Shaping a minibinder against L-rhamnose mutarotase

The target is L-rhamnose mutarotase from Staphylococcaceae, an enzyme that interconverts the alpha and beta forms of L-rhamnose. The site is a pocket lined with aromatic and aliphatic side chains, bordered by more polar helices and loops.

Target sequence: MNKIANVMYVKKGCYEEYKKRHDLIWPEMKEMLKNHGVSNYHIYLNEKNGELFTVLDIENQSLYSEIANHKICQEWWDYMADIMYVNSDNSPKYQLLKEVFFLE

Starting binder, 72 residues long: MSDEEILAAAREFSRLAERAEAEARSEEELQEAAARIRRRHRELFPTEELNARFFRAIRENGLNFRFLAPPF

Each round makes several changes to the incumbent, the best binder so far, and they carry forward only if the result replaces it. All structures and binding effects here, however plausible, are computed rather than measured.

Would the binder bind better or worse after changing glutamine 31 to asparagine, phenylalanine 55 to lysine and arginine 59 to leucine? Worse, by prediction. Asn31 keeps the hydrogen bonds to target Asn87 and Tyr94. Leu59 loses the salt bridge to target Glu66, while Lys55 forms one but gives up packing against target Asn69. Relocating the positive charge may be an uneven trade.

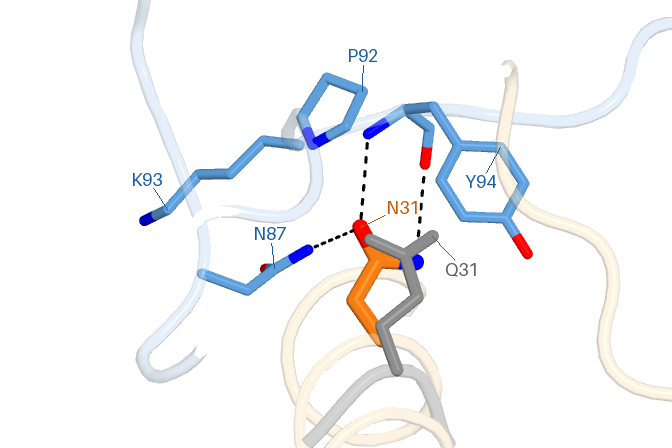
Glutamine 31 to asparagine, with the old side chain gray, the new one orange, and target residues including Asn87 and Tyr94 blue. Dashes in these pictures mark polar contacts in a single prediction; the discussion ignores those that don't recur across predictions.

Would alanine 52 to glutamate, phenylalanine 55 to asparagine and leucine 68 to phenylalanine help or hurt the interaction? Help, by a large predicted margin, and all three enter the incumbent. Leu68 touched target Tyr64, Tyr94 and Leu96, whereas Phe68 lies along target Gln61, Tyr64 and Ser65, a helical surface that may suit a ring. Asn55 still meets target Glu66. Glu52 approaches that same negative charge, normally a drawback, so not every change need be helping.

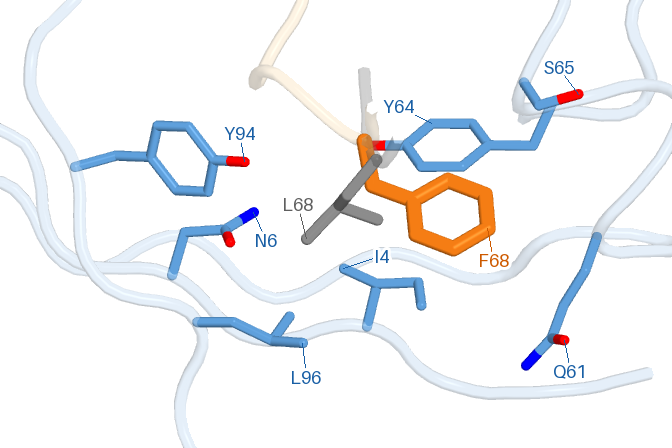
Leucine 68 to phenylalanine, with target Gln61, Tyr64, Ser65 and Tyr94.

Does changing asparagine 55 to tryptophan, phenylalanine 65 to asparagine, phenylalanine 68 to arginine and phenylalanine 72 to glutamine reduce affinity? Yes, predicted affinity falls. Arg68 leaves the target helix for target Tyr94, and Gln72 puts a polar amide beside target Met29 and Leu33. Asn65, Arg68 and Gln72 all make new hydrogen bonds, which may not repay the lost aromatic packing.

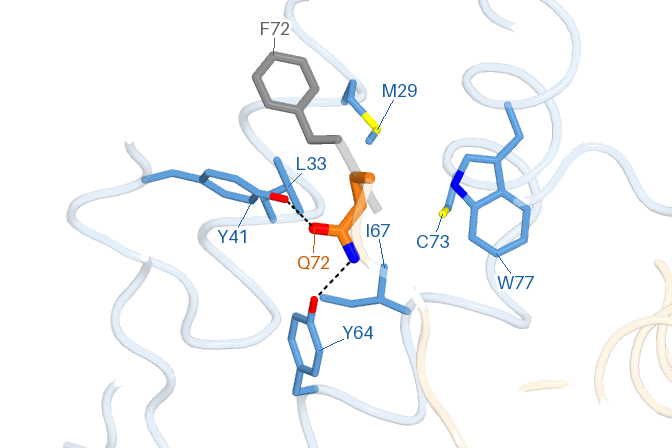
Phenylalanine 72 to glutamine, with target Met29, Leu33, Tyr41 and Tyr64.

Is there any benefit from glutamine 31 to leucine, glutamate 32 to glutamine and phenylalanine 68 to glutamine? None, they are a large predicted liability. Leu31 cannot make the side-chain hydrogen bonds to target Asn87 and Tyr94, and Gln32 lets go of target Asn87 and Ser88. Gln68 returns to the contacts leucine had there.

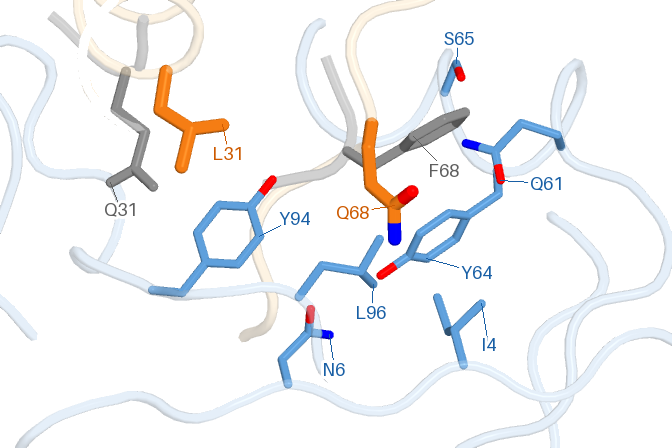
Phenylalanine 68 to glutamine and glutamine 31 to leucine, with target Tyr64, Tyr94 and Leu96.

Would binding be better or worse after glutamate 27 to arginine, arginine 38 to phenylalanine and proline 71 to phenylalanine? Far worse, as modelled, and the binder cannot be placed reliably. Arg38 had paired with target Asp89 and hydrogen-bonded to target Ser91, roles phenylalanine cannot fill. Pro71 sat among target Leu33, Tyr41, Tyr64 and Ile67, where a larger ring may not fit.

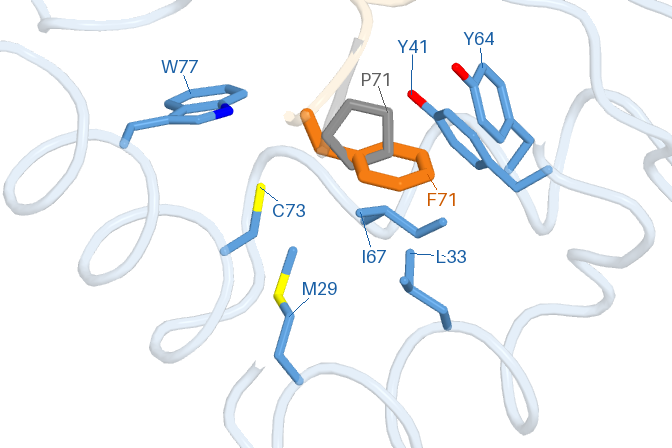
Proline 71 to phenylalanine, with target Leu33, Tyr41, Tyr64 and Ile67.

Would glutamate 27 to leucine, alanine 35 to glutamate, arginine 42 to glutamine and glutamate 48 to valine help or hurt? They are predicted to hurt badly, and the binder shifts position. Ala35, on its second helix, had rested against target Asp89, which would plausibly repel a glutamate. Gln42 loses arginine's hydrogen bonds to target Asn69 and Gln74.

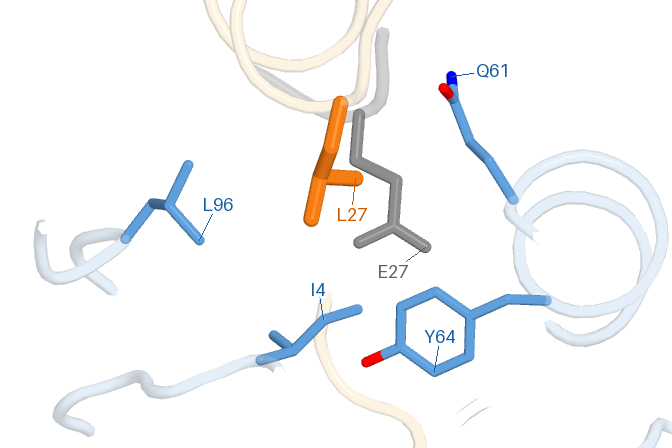
Glutamate 27 to leucine, with the old binder overlaid on the new pose beside target Ile4 and Gln61.

Does changing glutamate 27 to glycine, glutamine 31 to methionine, arginine 38 to phenylalanine and asparagine 55 to aspartate reduce affinity? Yes, predicted affinity drops sharply, and no dependable complex emerges. The polar groups of binder Gln31 and Arg38 are gone, glycine may loosen the second helix, and Asp55 would bring negative charge toward target Glu66.

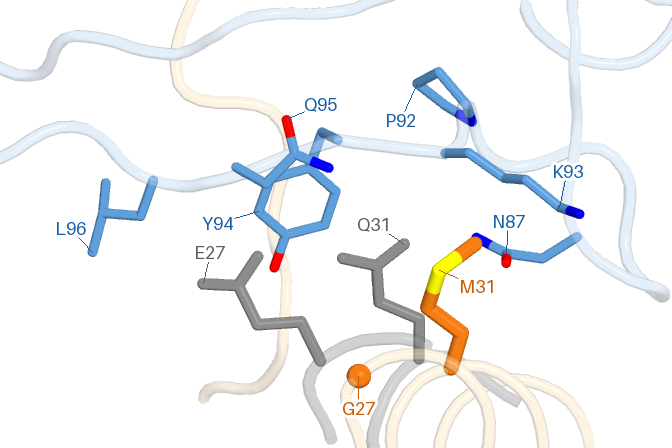
Glutamine 31 to methionine and glutamate 27 to glycine, overlaid on the earlier pose beside target Asn87, Tyr94 and Gln95.

Is anything gained from glutamate 32 to isoleucine, alanine 35 to leucine, asparagine 51 to aspartate and asparagine 55 to glutamine? No, a large loss is predicted, with the binder's placement uncertain. Glu32 and Ala35 had faced the target's polar loop from Asn87 to Asp89, which probably has little use for bulky, oily side chains.

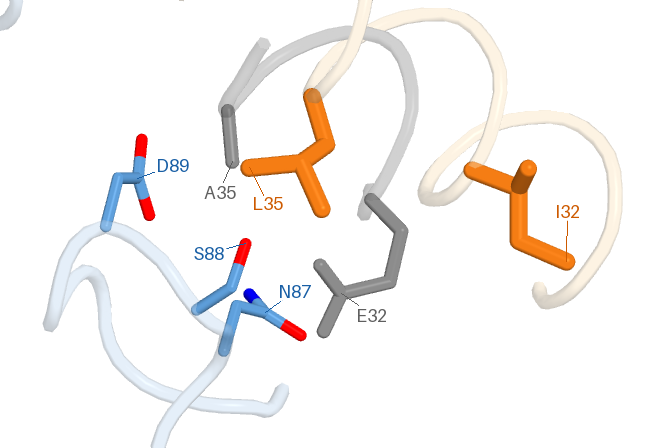
Alanine 35 to leucine and glutamate 32 to isoleucine, with target Asn87, Ser88 and Asp89.

Would the binder fare better or worse after glutamine 31 to methionine, arginine 38 to proline and arginine 66 to glutamine? Far worse, by prediction, again without a trustworthy bound arrangement. Pro38 removes the charge that paired with target Asp89, and its lack of a backbone hydrogen-bond donor may also disrupt the second helix.

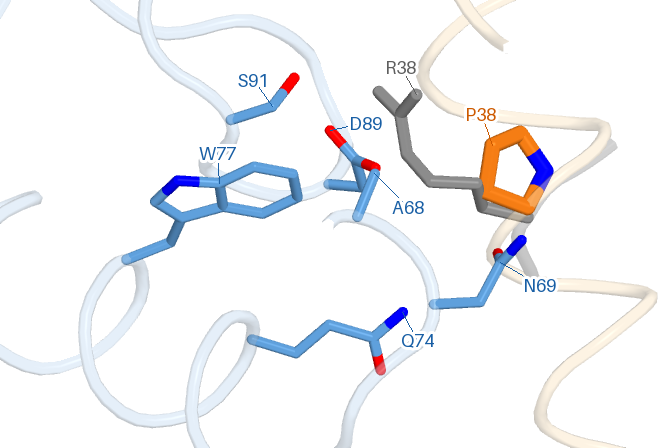
Arginine 38 to proline, overlaid on the earlier pose beside target Trp77, Asp89 and Ser91.

Would glutamate 32 to leucine, asparagine 55 to alanine, arginine 59 to glutamate and phenylalanine 65 to isoleucine help or hurt? Hurt, and the computed cost is large. Leu32 loses touch with target Asn87 and Ser88. On the binder's third helix, neither Ala55 nor Glu59 holds target Glu66, and the charge reversal may turn attraction into repulsion.

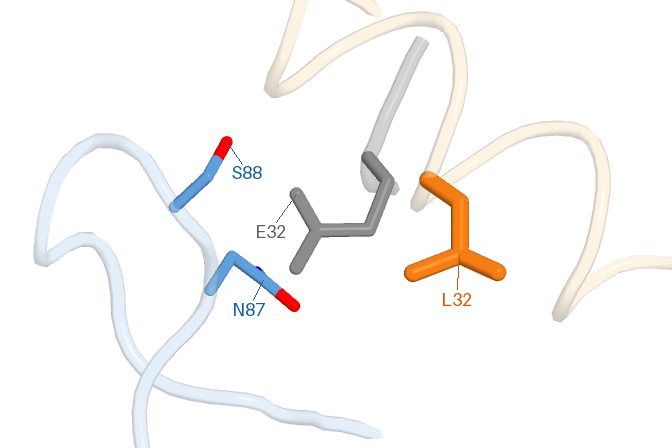
Glutamate 32 to leucine, with target Asn87 and Ser88.

Does changing histidine 41 to tyrosine, asparagine 55 to tryptophan and phenylalanine 72 to isoleucine reduce affinity? Yes, predicted affinity falls steeply. Ile72 stays in the pocket but no longer packs against target His22 and Ile25, and binder Asn51 loses its hydrogen bond to target Asn69. Other contacts are gained, however, leaving the size of the drop unexplained.

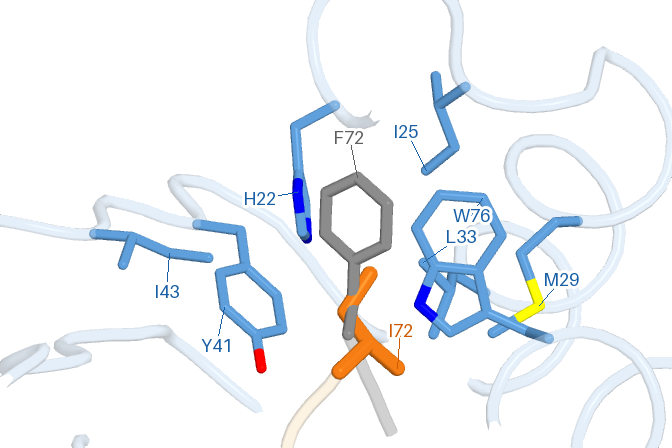
Phenylalanine 72 to isoleucine, with target His22, Ile25, Tyr41 and Trp76.

Is there any benefit from glutamate 27 to phenylalanine, asparagine 55 to tyrosine, proline 70 to glutamine and phenylalanine 72 to leucine? None, binding is expected to weaken. Leu72 keeps the pocket packing, Phe27 spreads over target Tyr94 to Leu96, and Gln70 adds hydrogen bonds to target Asn6 and Tyr64. These contacts do not explain the loss, though removing proline may leave the binder's tail floppier.

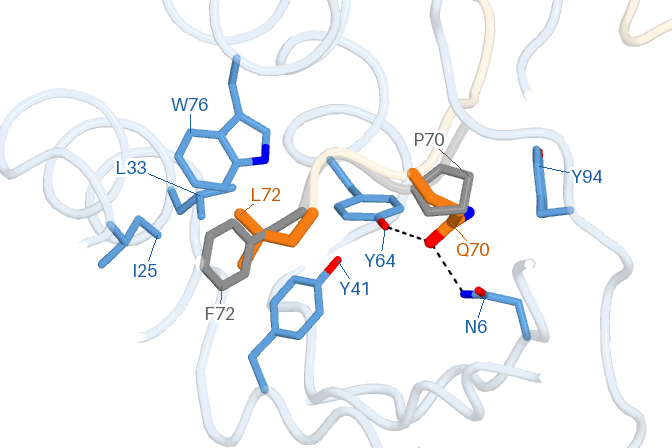
Phenylalanine 72 to leucine and proline 70 to glutamine, with target Asn6, Tyr41, Tyr64 and Trp76.

Does changing glutamate 27 to aspartate, glutamate 28 to threonine, glutamate 48 to histidine and phenylalanine 72 to alanine reduce affinity? No, predicted affinity is about level, and the incumbent stays. Ala72 trades the ring's broad packing for target Met84 and Pro92, and Thr28 loses a salt bridge to target Lys93. His48 gains target Lys71, Ile72 and Glu75. Either such gains compensate, or binder Phe72 matters less than its contacts suggest.

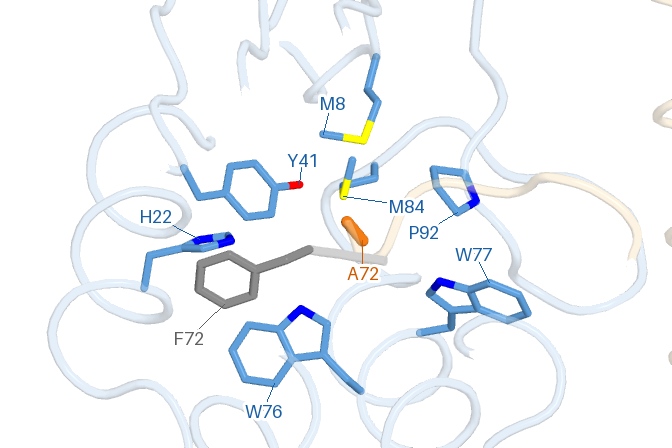
Phenylalanine 72 to alanine, with target His22, Trp76, Met84 and Pro92.

Would arginine 59 to tyrosine, phenylalanine 67 to tyrosine and alanine 69 to leucine help or hurt? They hurt greatly in the prediction. Tyr59 forfeits the salt bridge to target Glu66, and Tyr67 finds no lasting partner. Leu69 meets target Tyr64 instead of Trp77, perhaps because it cannot fit where alanine sat.

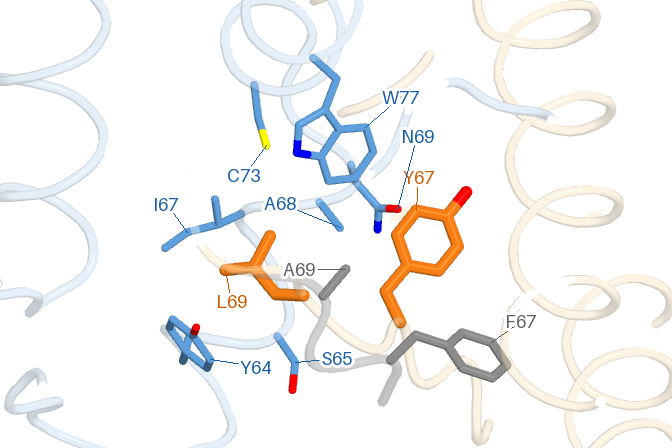
Alanine 69 to leucine and phenylalanine 67 to tyrosine, with target Tyr64, Ala68 and Trp77.

Does changing glutamate 27 to tyrosine, arginine 42 to alanine and arginine 59 to threonine reduce affinity? Yes, modelled affinity is much lower. Tyr27 widens its contact from target Gln95 to the neighbouring Tyr94 and Leu96. That apparently cannot offset losing the arginines' hydrogen bonds to target Asn69 and Gln74 and salt bridge to target Glu66.

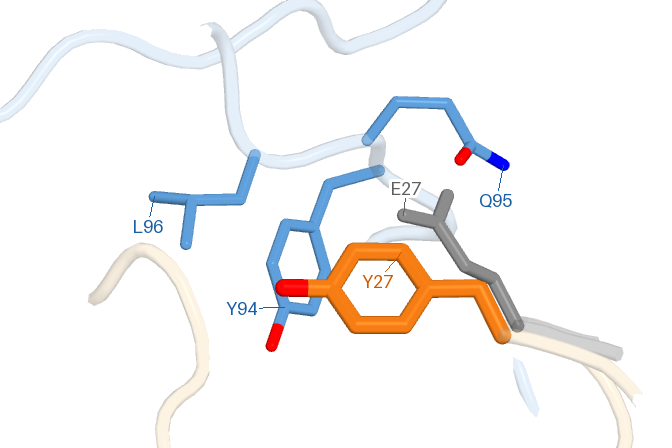
Glutamate 27 to tyrosine, with target Tyr94, Gln95 and Leu96.

Is there any benefit from glutamate 48 to leucine, asparagine 51 to serine, isoleucine 58 to leucine and phenylalanine 68 to proline? Yes, a predicted benefit, and all four enter the incumbent. Where Glu48 only grazed target His70, Leu48 rests against target Lys71 and Ile72. Ser51 hydrogen-bonds to the target backbone at Lys71 instead of Asn69, and Leu58 brushes target Asn69. Pro68 keeps target Tyr64 and Ser65 while restoring a backbone hydrogen bond to target Tyr94. Closer helix packing and a stiffer tail may both contribute.

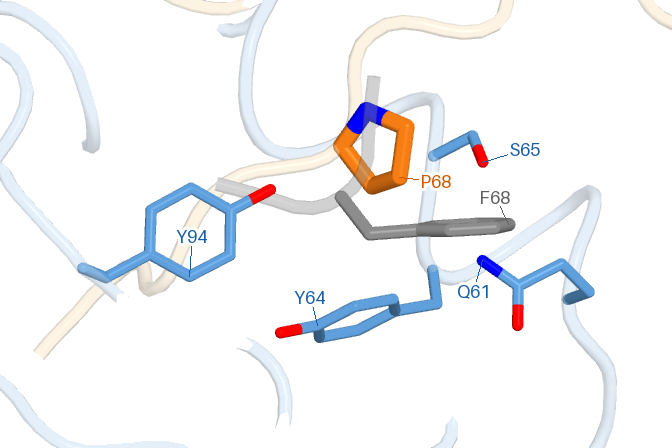
Phenylalanine 68 to proline, with target Gln61, Tyr64, Ser65 and Tyr94.

This incumbent is the best design overall, with a confidently modelled interface and far better predicted binding than the start. It carries Leu48, Ser51, Glu52, Asn55, Leu58 and Pro68.

Final sequence: MSDEEILAAAREFSRLAERAEAEARSEEELQEAAARIRRRHRELFPTLELSERFNRALRENGLNFRFPAPPF

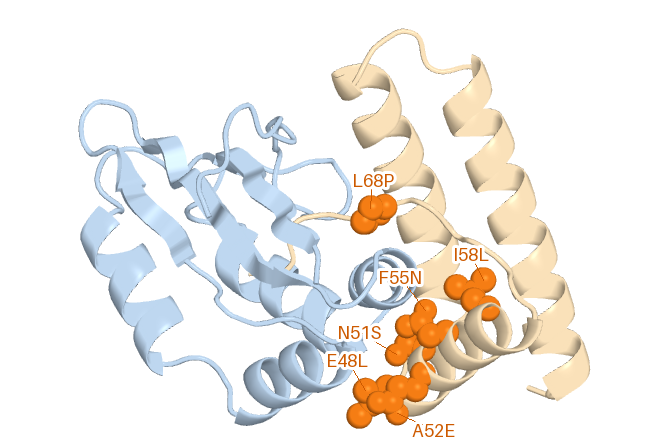
The whole final complex, with the target pale blue, the binder pale orange and side chains that differ from the start as orange spheres.

Because no change was tried alone, preferences at single positions are inferences. On the binder's helices, the predictions favor Arg38, Arg42 and Arg59, which finish paired with target Asp89, Asp78 and Glu66 respectively. They also favor polar Gln31 and Glu32 and a small Ala35 facing the target stretch from Asn87 to Tyr94. Along the target stretch from Glu66 to Ile72, they favor a side chain that packs well at binder position 48 and compact polar ones at 51 and 55.

In the binder's tail, the predictions favor proline or phenylalanine at 68 against target Tyr64 and Ser65, followed by small Ala69 and rigid Pro70 and Pro71. Binder Phe72 fills the hydrophobic pocket, although alanine is tolerated in one combination. The predictions argue against removing the three helical arginines, putting proline in the second helix, crowding the target's polar loop with oily side chains, or adding hydrogen bonds at the expense of the tail's packing and rigidity.